Engineer: The target is bacterial MutT, with this sequence: MPQGEAIVAVLLRADRLLVVRRGPTIARPGYWQPLSGRVEPGETQREALLREVREEVGLTVVPLAKVWESETDDGRFRLHWWTARADDGEVVPDPVEVAEARWITPAEFPALDPIFEGDLEFFDRILPSL

The starting binder is a nanobody: ELQLVESGGGLVQAGGSLTVSCAASGFTVSDNIMGWSRQAPGKERELVAAISKDGITAYADTVKGRFTISRDNAKNTLYLQMNSLKPEDTAMYYCAKYEYDFRIRTIYWGQGTQVTVSG

This is the structural model for those sequences.
């Protein structure tokens, strides 16, 4: 049973989405992922999305839709996947959380190393059906 | 019970120096990723410095070269030494403990200490 809720931000700019490489000092260092973050007590998922994106990469976004739910590999968190349109602003990586940020086409995601394997289902099955 | 108590804030002239401290209880500072964030009036809270379990440090570009994060494991205390202070460094400074459950972060915040840079 999940003990918490988190969002995954599918940030869109034209035909690309933002992925980040996790910093060397945090859990699961070096893994590539779309941004994710905890939904805090009293926060909606939309509010968490806006806050996490601003905190981690300094962007302002317009939430579009919740498109999928999954769980972390250990089952401790329910992940709520949201598409959002990113503004034209500069990415400003959080110095602890984000070692690198990159705008990729969806087809490039499986070639990143390492990745969370549970995220592959989004790119393989969910994203094409949107 | 987890507590983070900041202290050492105050009024300082531009160009001056100040050290803020964070006394931790309920956990061991050196077993955790720790950081300092600041929030200026009308602005979002921003991370300025962090230190990993292994002592690796990271800094925001706006403070790099001027600020130094450190810890004293015997006192279970986190520090931020701030040099060459500018009026734009005026903010409430918060101590933070970063906890990770797999890939998901939880941040525990202190109550903050005010730093005001005049001139």
């Amino acid at each position: 049973m999940p003990q918490g809720e988190a969002i995954v931000a599918v940030l869109l700019r034209a035909d690309r989405l933002l992925v980040v490489r996790r910093g060397p000092t945090i859990a699961r260092p070096g893994y590539w992922q779309p941004l994710s973050g905890r939904v805090e007590p009293g926060e909606t998922q939309r509010e968490a999305l806006l806050r996490e994106v601003r905190e981690e990469v300094g962007l302002t976004v317009v939430p579009l839709a919740k498109v999928w739910e999954s769980e972390t590999d250990d089952g401790r968190f329910r992940l709520h996947w949201w598409t959002a349109r990113a503004d034209d602003g500069e990415v400003v990586p959080d110095p602890v959380e984000v070692a690198e940020a990159r705008w990729i086409t969806p087809a490039e995601f499986p070639a990143l190393d390492p990745i969370f394997e549970g995220d592959l289902e989004f790119f393989d099955r969910i994203l094409p059906s949107l | 019970e987890l507590q983070l108590v900041e202290s050492g804030g105050g009024l300082v002239q531009a160009g001056g120096s100040l050290t803020v401290s964070c006394a931790a209880s309920g956990f061991t500072v050196s077993d955790n990723i720790m950081g300092w964030s600041r929030q200026a009036p009308g602005k979002e809270r921003e991370l300025v410095a962090a230190i990993s379990k292994d002592g690796i440090t990271a800094y925001a570009d706006t403070v790099k070269g001027r600020f130094t994060i450190s810890r004293d494991n015997a006192k279970n205390t986190l520090y931020l030494q701030m040099n060459s202070l500018k009026p734009e460094d005026t903010a409430m400074y918060y101590c933070a403990k970063y906890e990770y459950d797999f890939r998901i972060r939880t941040i525990y915040w202190g109550q903050g200490t005010q730093v005001t840079v005049s001139g």

How does it sit?

Analyst: The structures and the effects of all mutations are computational predictions, not measurements. Numbering runs sequentially along each chain, with no antibody scheme.

CDR3 makes most of the contacts. Its Tyr100, Phe102 and Ile104 pack against the target, while Asp101, Arg103 and Arg105 form salt bridges. Elsewhere, binder Ser52, Ile33 and Leu47 rest on target Thr25, Ile26 and Val96, respectively. This design is our first reference.

Engineer: What happens with Ala50→Leu and Asp101→Tyr?

Analyst: Ala50 in CDR2 grazes target Val96. Asp101 pairs with target Arg76 and touches Phe77, but lies near the acidic Asp74. The mutant comes out far ahead in the prediction and becomes the reference. Leu50 spans target Thr25 and Val96, Tyr101 lies against Arg76 and Phe77, and binder Ile56 reaches target Pro24. Fuller packing and less charge repulsion may both contribute.

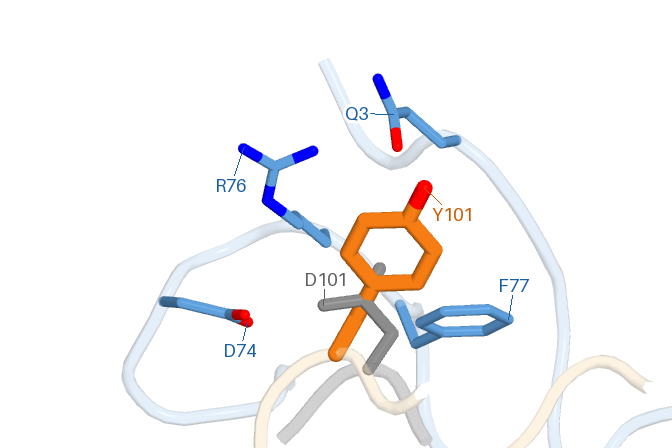
Asp101→Tyr near target Asp74, Arg76 and Phe77, with the old side chain gray, the new one orange and target residues blue. These views use one predicted model apiece and draw its polar contacts as dashes; only those that persist from model to model count as bonds in the text.

Engineer: And Ser52→Asn?

Analyst: Ser52 in CDR2 rests on target Thr25. The prediction is essentially unchanged, so the reference stays. Asn52 keeps that contact and adds a hydrogen bond to the backbone of target Pro24, which may only repay the cost of displacing water.

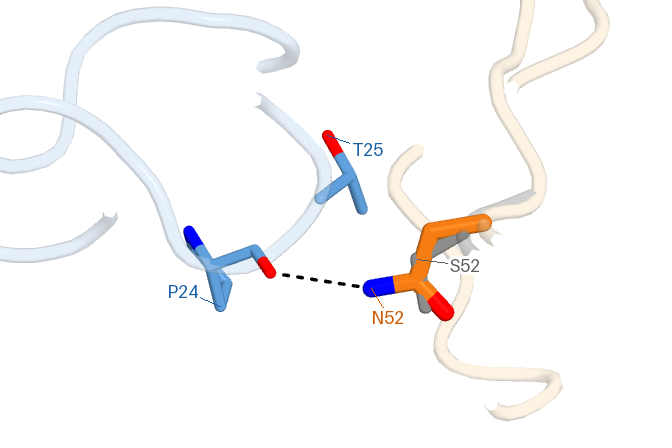
Ser52→Asn beside target Pro24 and Thr25.

Engineer: What about Ser52→Asn together with Arg105→Lys?

Analyst: Ser52 touches target Thr25, and Arg105 pairs with target Glu52, Glu55, Glu56 and Glu97. This combination is expected to help, and both mutations enter the reference. Asn52 again bonds to target Pro24, Lys105 keeps only the bridges to Glu56 and Glu97, and binder Ile104 picks up target Leu79. Since Asn52 alone is neutral, lysine probably makes the difference, though its fewer salt bridges don't explain why.

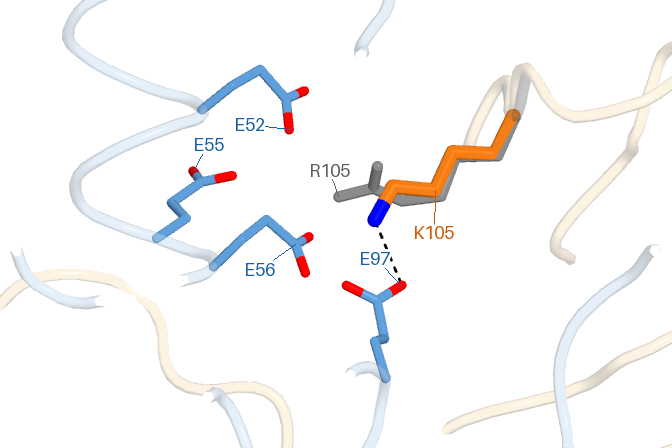
Arg105→Lys among target Glu52, Glu55, Glu56 and Glu97.

Engineer: How do Tyr101→Met and Phe102→Tyr fare?

Analyst: Tyr101 covers target Arg76 and Phe77, while Phe102 meets target Arg28, Thr72, Asp73 and Phe116. The mutant is about level in silico and is not kept. Met101 retains the same partners. Tyr102 hydrogen-bonds to target Asp73 and trades Thr72 for Asp74, while binder Ile104 loses target Leu79. Gains and losses may cancel.

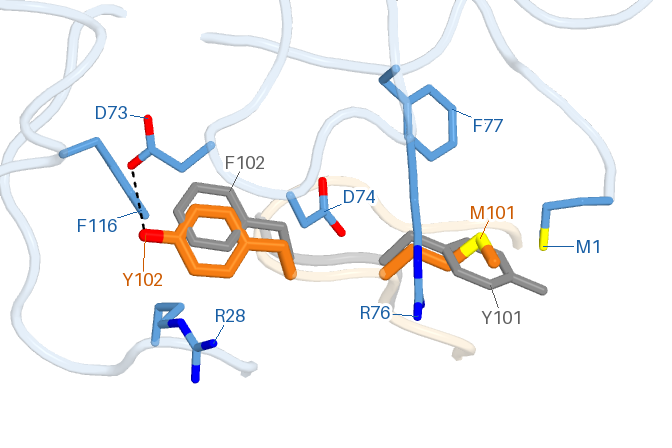
Tyr101→Met and Phe102→Tyr near target Arg28, Asp73, Arg76 and Phe77.

Engineer: What of Arg103→Gly with Thr106→Gln?

Analyst: Arg103 packs against target Phe116, pairs with Asp119 and bonds through its backbone to Arg22. Thr106, also in CDR3, hydrogen-bonds to target Arg38. The predicted effect is negative. Gly103 keeps only the backbone bond, and Gln106 touches target Arg38 without a hydrogen bond. Either loss could matter, as could a looser loop.

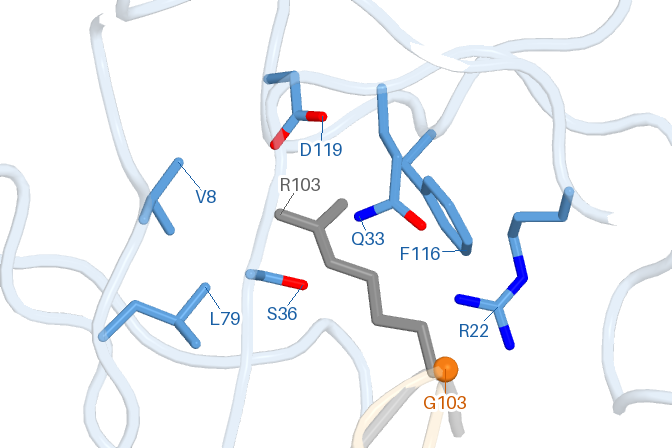
Arg103→Gly near target Arg22, Phe116 and Asp119.

Engineer: And Tyr59→Val with Tyr100→Trp?

Analyst: Tyr59 in CDR2 skims target Pro95 and Val96, and Tyr100 lies on target Ile26 and Ala27. The mutant underperforms in silico. Both replacements keep the same partners, so the contacts offer no explanation.

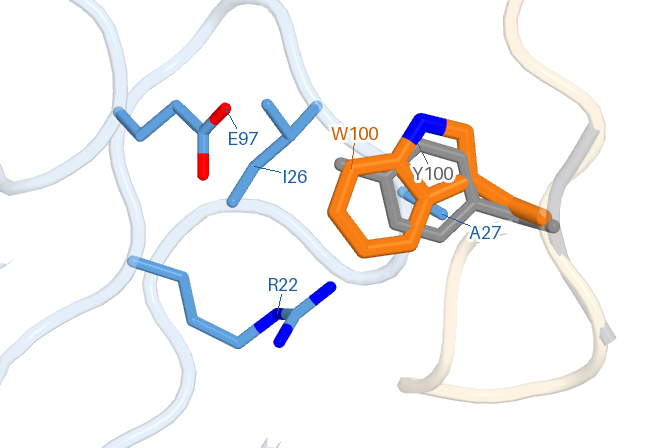
Tyr100→Trp beside target Ile26 and Ala27.

Engineer: What do Leu50→Ile and Thr106→Glu do?

Analyst: Leu50 spans target Thr25 and Val96, and Thr106 bonds to target Arg38. Together the mutations are predicted to diminish binding sharply. Ile50 keeps both partners, and Glu106 forms a salt bridge with target Arg38 and touches Phe77, but binder Ile104 loses target Leu79. Isoleucine's branching may fit poorly, or glutamate may disturb CDR3.

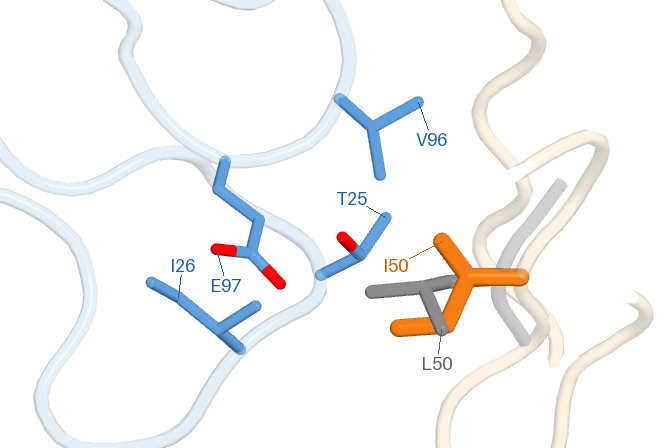
Leu50→Ile beside target Thr25 and Val96.

Engineer: How about Ala58→Leu alone?

Analyst: Ala58 in CDR2 sits against target Thr25 and Val96. This mutant falls far behind in the prediction. No reliable arrangement of the complex emerges, so new contacts cannot be read. Leucine is plausibly too large for a space that suits a methyl group.

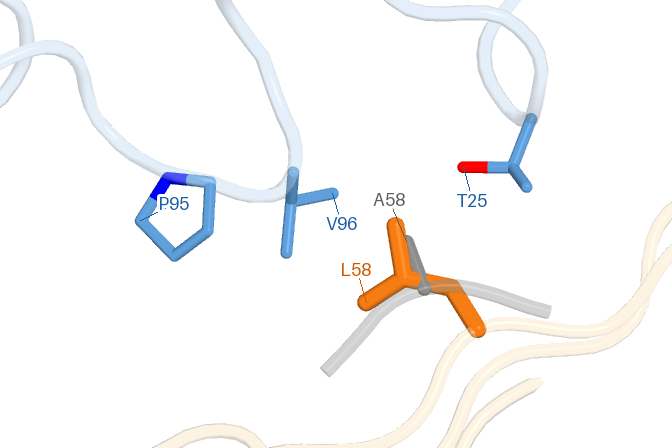
Ala58→Leu near target Thr25, Pro95 and Val96.

Engineer: And Leu50→Thr with Arg103→Met?

Analyst: Leu50 contacts target Thr25 and Val96, and Arg103 engages target Arg22, Phe116 and Asp119. The pair is expected to hurt considerably. Thr50 hydrogen-bonds to target Thr25 and still touches Val96, but binder Asn52 loses its bond to target Pro24. Met103 adds target Thr72 and gives up the Asp119 salt bridge. The cost may lie in that lost charge or in a smaller, more polar residue at 50.

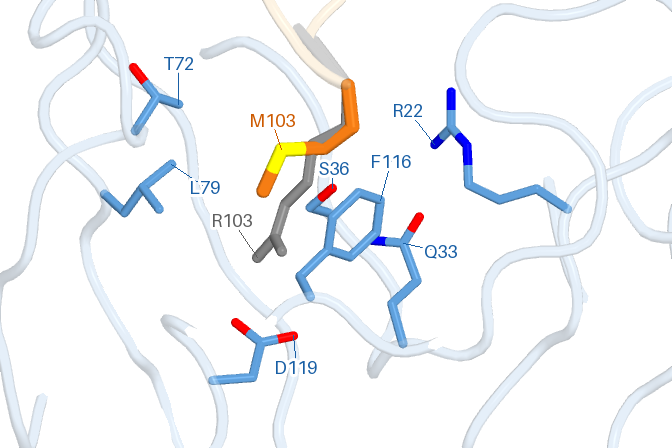
Arg103→Met near target Arg22, Thr72, Phe116 and Asp119.

Engineer: What follows from Tyr59→Gln and Tyr100→Phe?

Analyst: Tyr59 lightly brushes target Pro95 and Val96, while Tyr100 covers target Ile26 and Ala27. The mutant comes out behind in the prediction. Its contacts look the same and leave the cause open, although both positions lose a tyrosine hydroxyl.

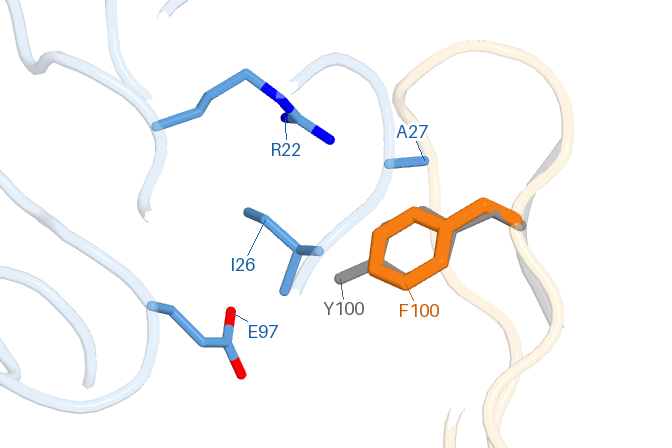
Tyr100→Phe near target Arg22, Ile26, Ala27 and Glu97.

Engineer: What about Leu50→Ala plus Arg103→Tyr?

Analyst: Leu50 links target Thr25 and Val96, and Arg103 holds target Arg22, Phe116 and Asp119. The predicted effect is strongly negative. Ala50 reaches only target Thr25, Tyr103 keeps only Phe116, and binder Asp61 loses target Pro95. Thinner packing and lost polar bonds probably share the blame.

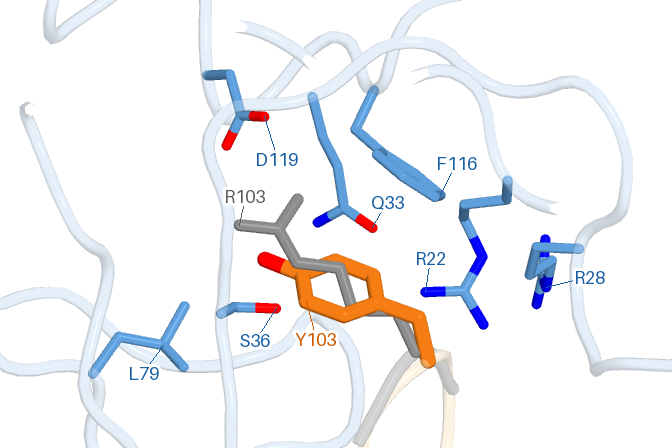
Arg103→Tyr near target Arg22, Phe116 and Asp119.

Engineer: And Leu50→His with Ala58→Phe?

Analyst: Both original residues rest on target Thr25 and Val96. The mutant underperforms badly in silico. His50 bonds to target Asp94 and touches Val96 and Glu97, while Phe58 meets target Asp94 and Pro95. Binder Leu47 loses target Val96 and Glu97, and binder Asn52 moves its hydrogen bond from target Pro24 to Thr25. The rings seem to push the nanobody into a less favorable position.

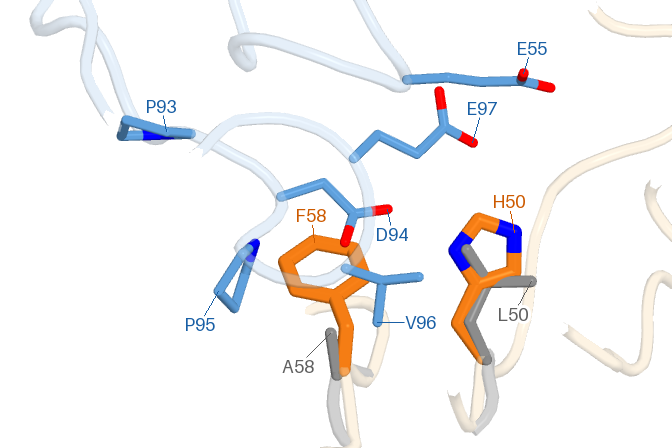
Leu50→His and Ala58→Phe near target Asp94, Pro95 and Val96, with the old binder laid onto the new pose.

Engineer: What does Ala58→His do by itself?

Analyst: Ala58 tucks against target Thr25 and Val96. Histidine is predicted to diminish binding greatly. It touches target Pro95 and Val96, while binder Leu50 loses both its partners and binder Leu47 loses target Glu97. Bulk here appears to pry the neighboring packing apart, which also fits the leucine and phenylalanine results.

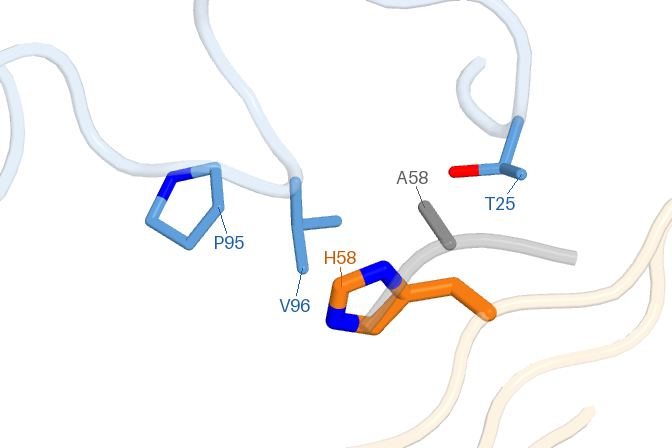
Ala58→His near target Thr25, Pro95 and Val96.

Engineer: How do Thr57→Val and Tyr100→Arg fare?

Analyst: Thr57 in CDR2 just reaches target Thr25, and Tyr100 lies over target Ile26 and Ala27. The prediction puts this mutant far behind, with no dependable placement on the target. A charge may suit that nonpolar patch poorly, but the two mutations cannot be separated.

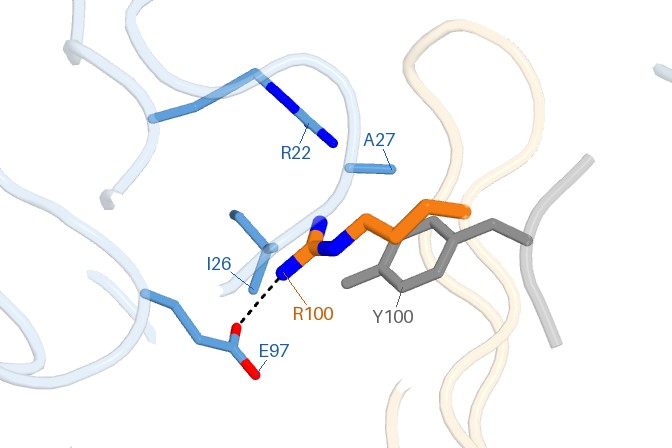
Tyr100→Arg near target Arg22, Ile26 and Ala27.

Engineer: And Leu50→Tyr with Phe102→Thr?

Analyst: Leu50 sits on target Thr25 and Val96, and Phe102 meets target Arg28, Thr72, Asp73 and Phe116. These mutations are expected to hurt severely, and the modelled complex is too uncertain to show contacts. Tyrosine may crowd position 50, though a cost from Thr102 cannot be excluded.

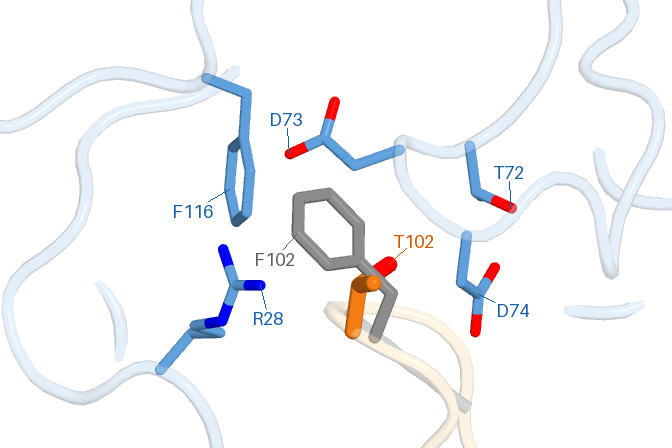
Phe102→Thr near target Arg28, Thr72, Asp73 and Phe116.

Engineer: What about Tyr100→Phe with Arg103→Lys?

Analyst: Tyr100 touches target Ile26 and Ala27, and Arg103 engages target Arg22, Phe116 and Asp119. The mutant underperforms in silico. Both new residues preserve those contacts, although binder Ile104 loses target Leu79. Both mutants carrying Phe100 fall behind, which hints that the hydroxyl matters, but neither isolates it.

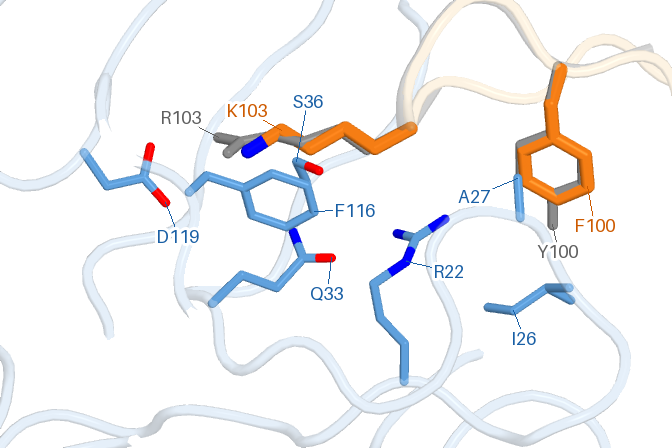
Tyr100→Phe and Arg103→Lys near target Ile26, Ala27, Phe116 and Asp119.

Engineer: And Tyr100→Trp on its own?

Analyst: Tyr100 again starts on target Ile26 and Ala27. The predicted effect is negative. Trp100 keeps both and adds target Arg22, so the larger ring may fit less well despite touching more. This mutation could account for the earlier result with Tyr59→Val.

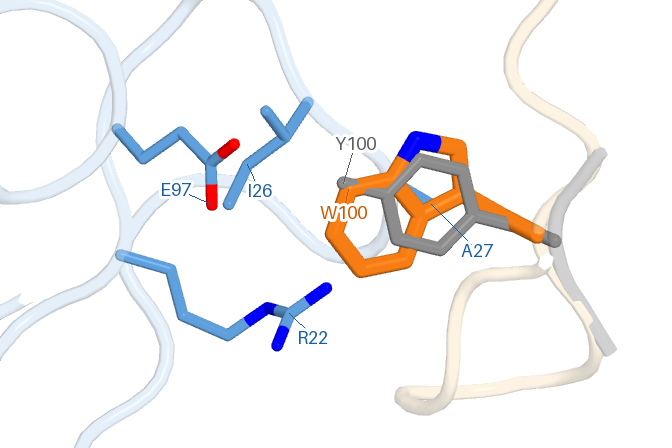
Tyr100→Trp beside target Arg22, Ile26 and Ala27.

Engineer: What happens with Phe102→Gly?

Analyst: Phe102 lies against target Arg28, Thr72, Asp73 and Phe116. The mutation is predicted to boost binding and joins the reference. Gly102 only grazes target Arg22, Ala27, Arg28 and Asp74, so contacts don't explain the gain. Glycine may let CDR3 adopt a less strained turn.

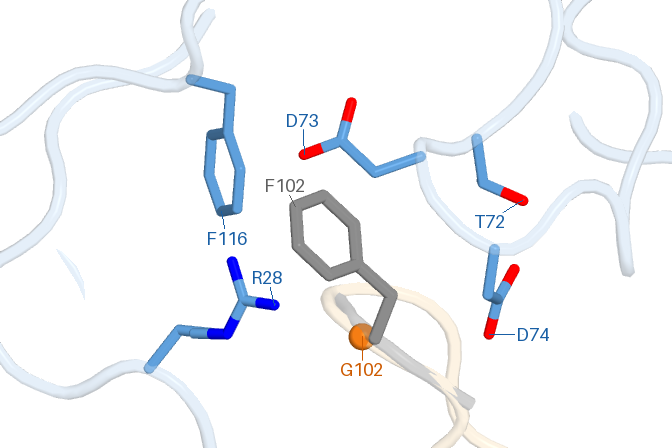
Phe102→Gly near target Arg28, Asp73, Asp74 and Phe116.

Engineer: Which design is best overall?

Analyst: The one carrying Ala50→Leu, Ser52→Asn, Asp101→Tyr, Phe102→Gly and Arg105→Lys. It comes out far ahead of the start in the prediction, with a confidently modelled interface. Its sequence is: ELQLVESGGGLVQAGGSLTVSCAASGFTVSDNIMGWSRQAPGKERELVALINKDGITAYADTVKGRFTISRDNAKNTLYLQMNSLKPEDTAMYYCAKYEYYGRIKTIYWGQGTQVTVSG

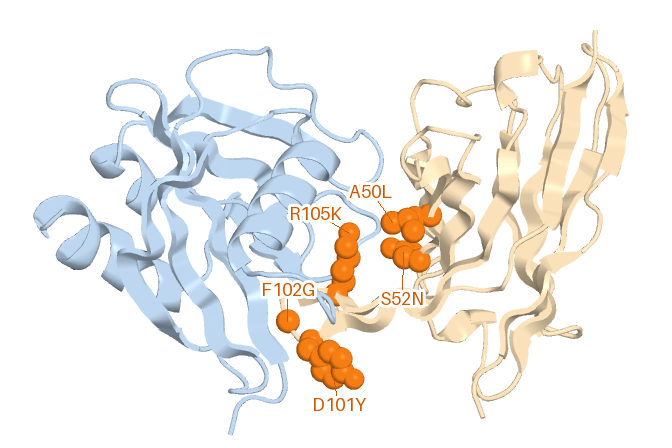
The final complex, with the target pale blue, the binder pale orange and side chains that differ from the start as orange spheres.

Engineer: What does this target want from a binder?

Analyst: The predictions favor snug nonpolar packing on target Thr25 and Val96, with leucine at binder position 50 and a small alanine at 58. Nearby, binder Asn52 bonds to the target backbone, though it brings no gain alone.

In CDR3, they favor Tyr100 over target Ile26 and Ala27, and an uncharged residue such as tyrosine at 101 against target Arg76 and Phe77. Glycine is preferred to phenylalanine at 102. Binder Arg103 supplies both packing on target Phe116 and a charge for Asp119, binder Ile104 sits against target Phe77 and Leu79, and binder Lys105 faces target Glu56 and Glu97.

The clearest things to avoid are bulk at 58 and tryptophan at 100. Replacing Leu50, Arg103 or Thr106 is also disfavored, though that evidence comes only from paired mutations. Throughout, predicted binding seems to depend more on fit than on added contacts.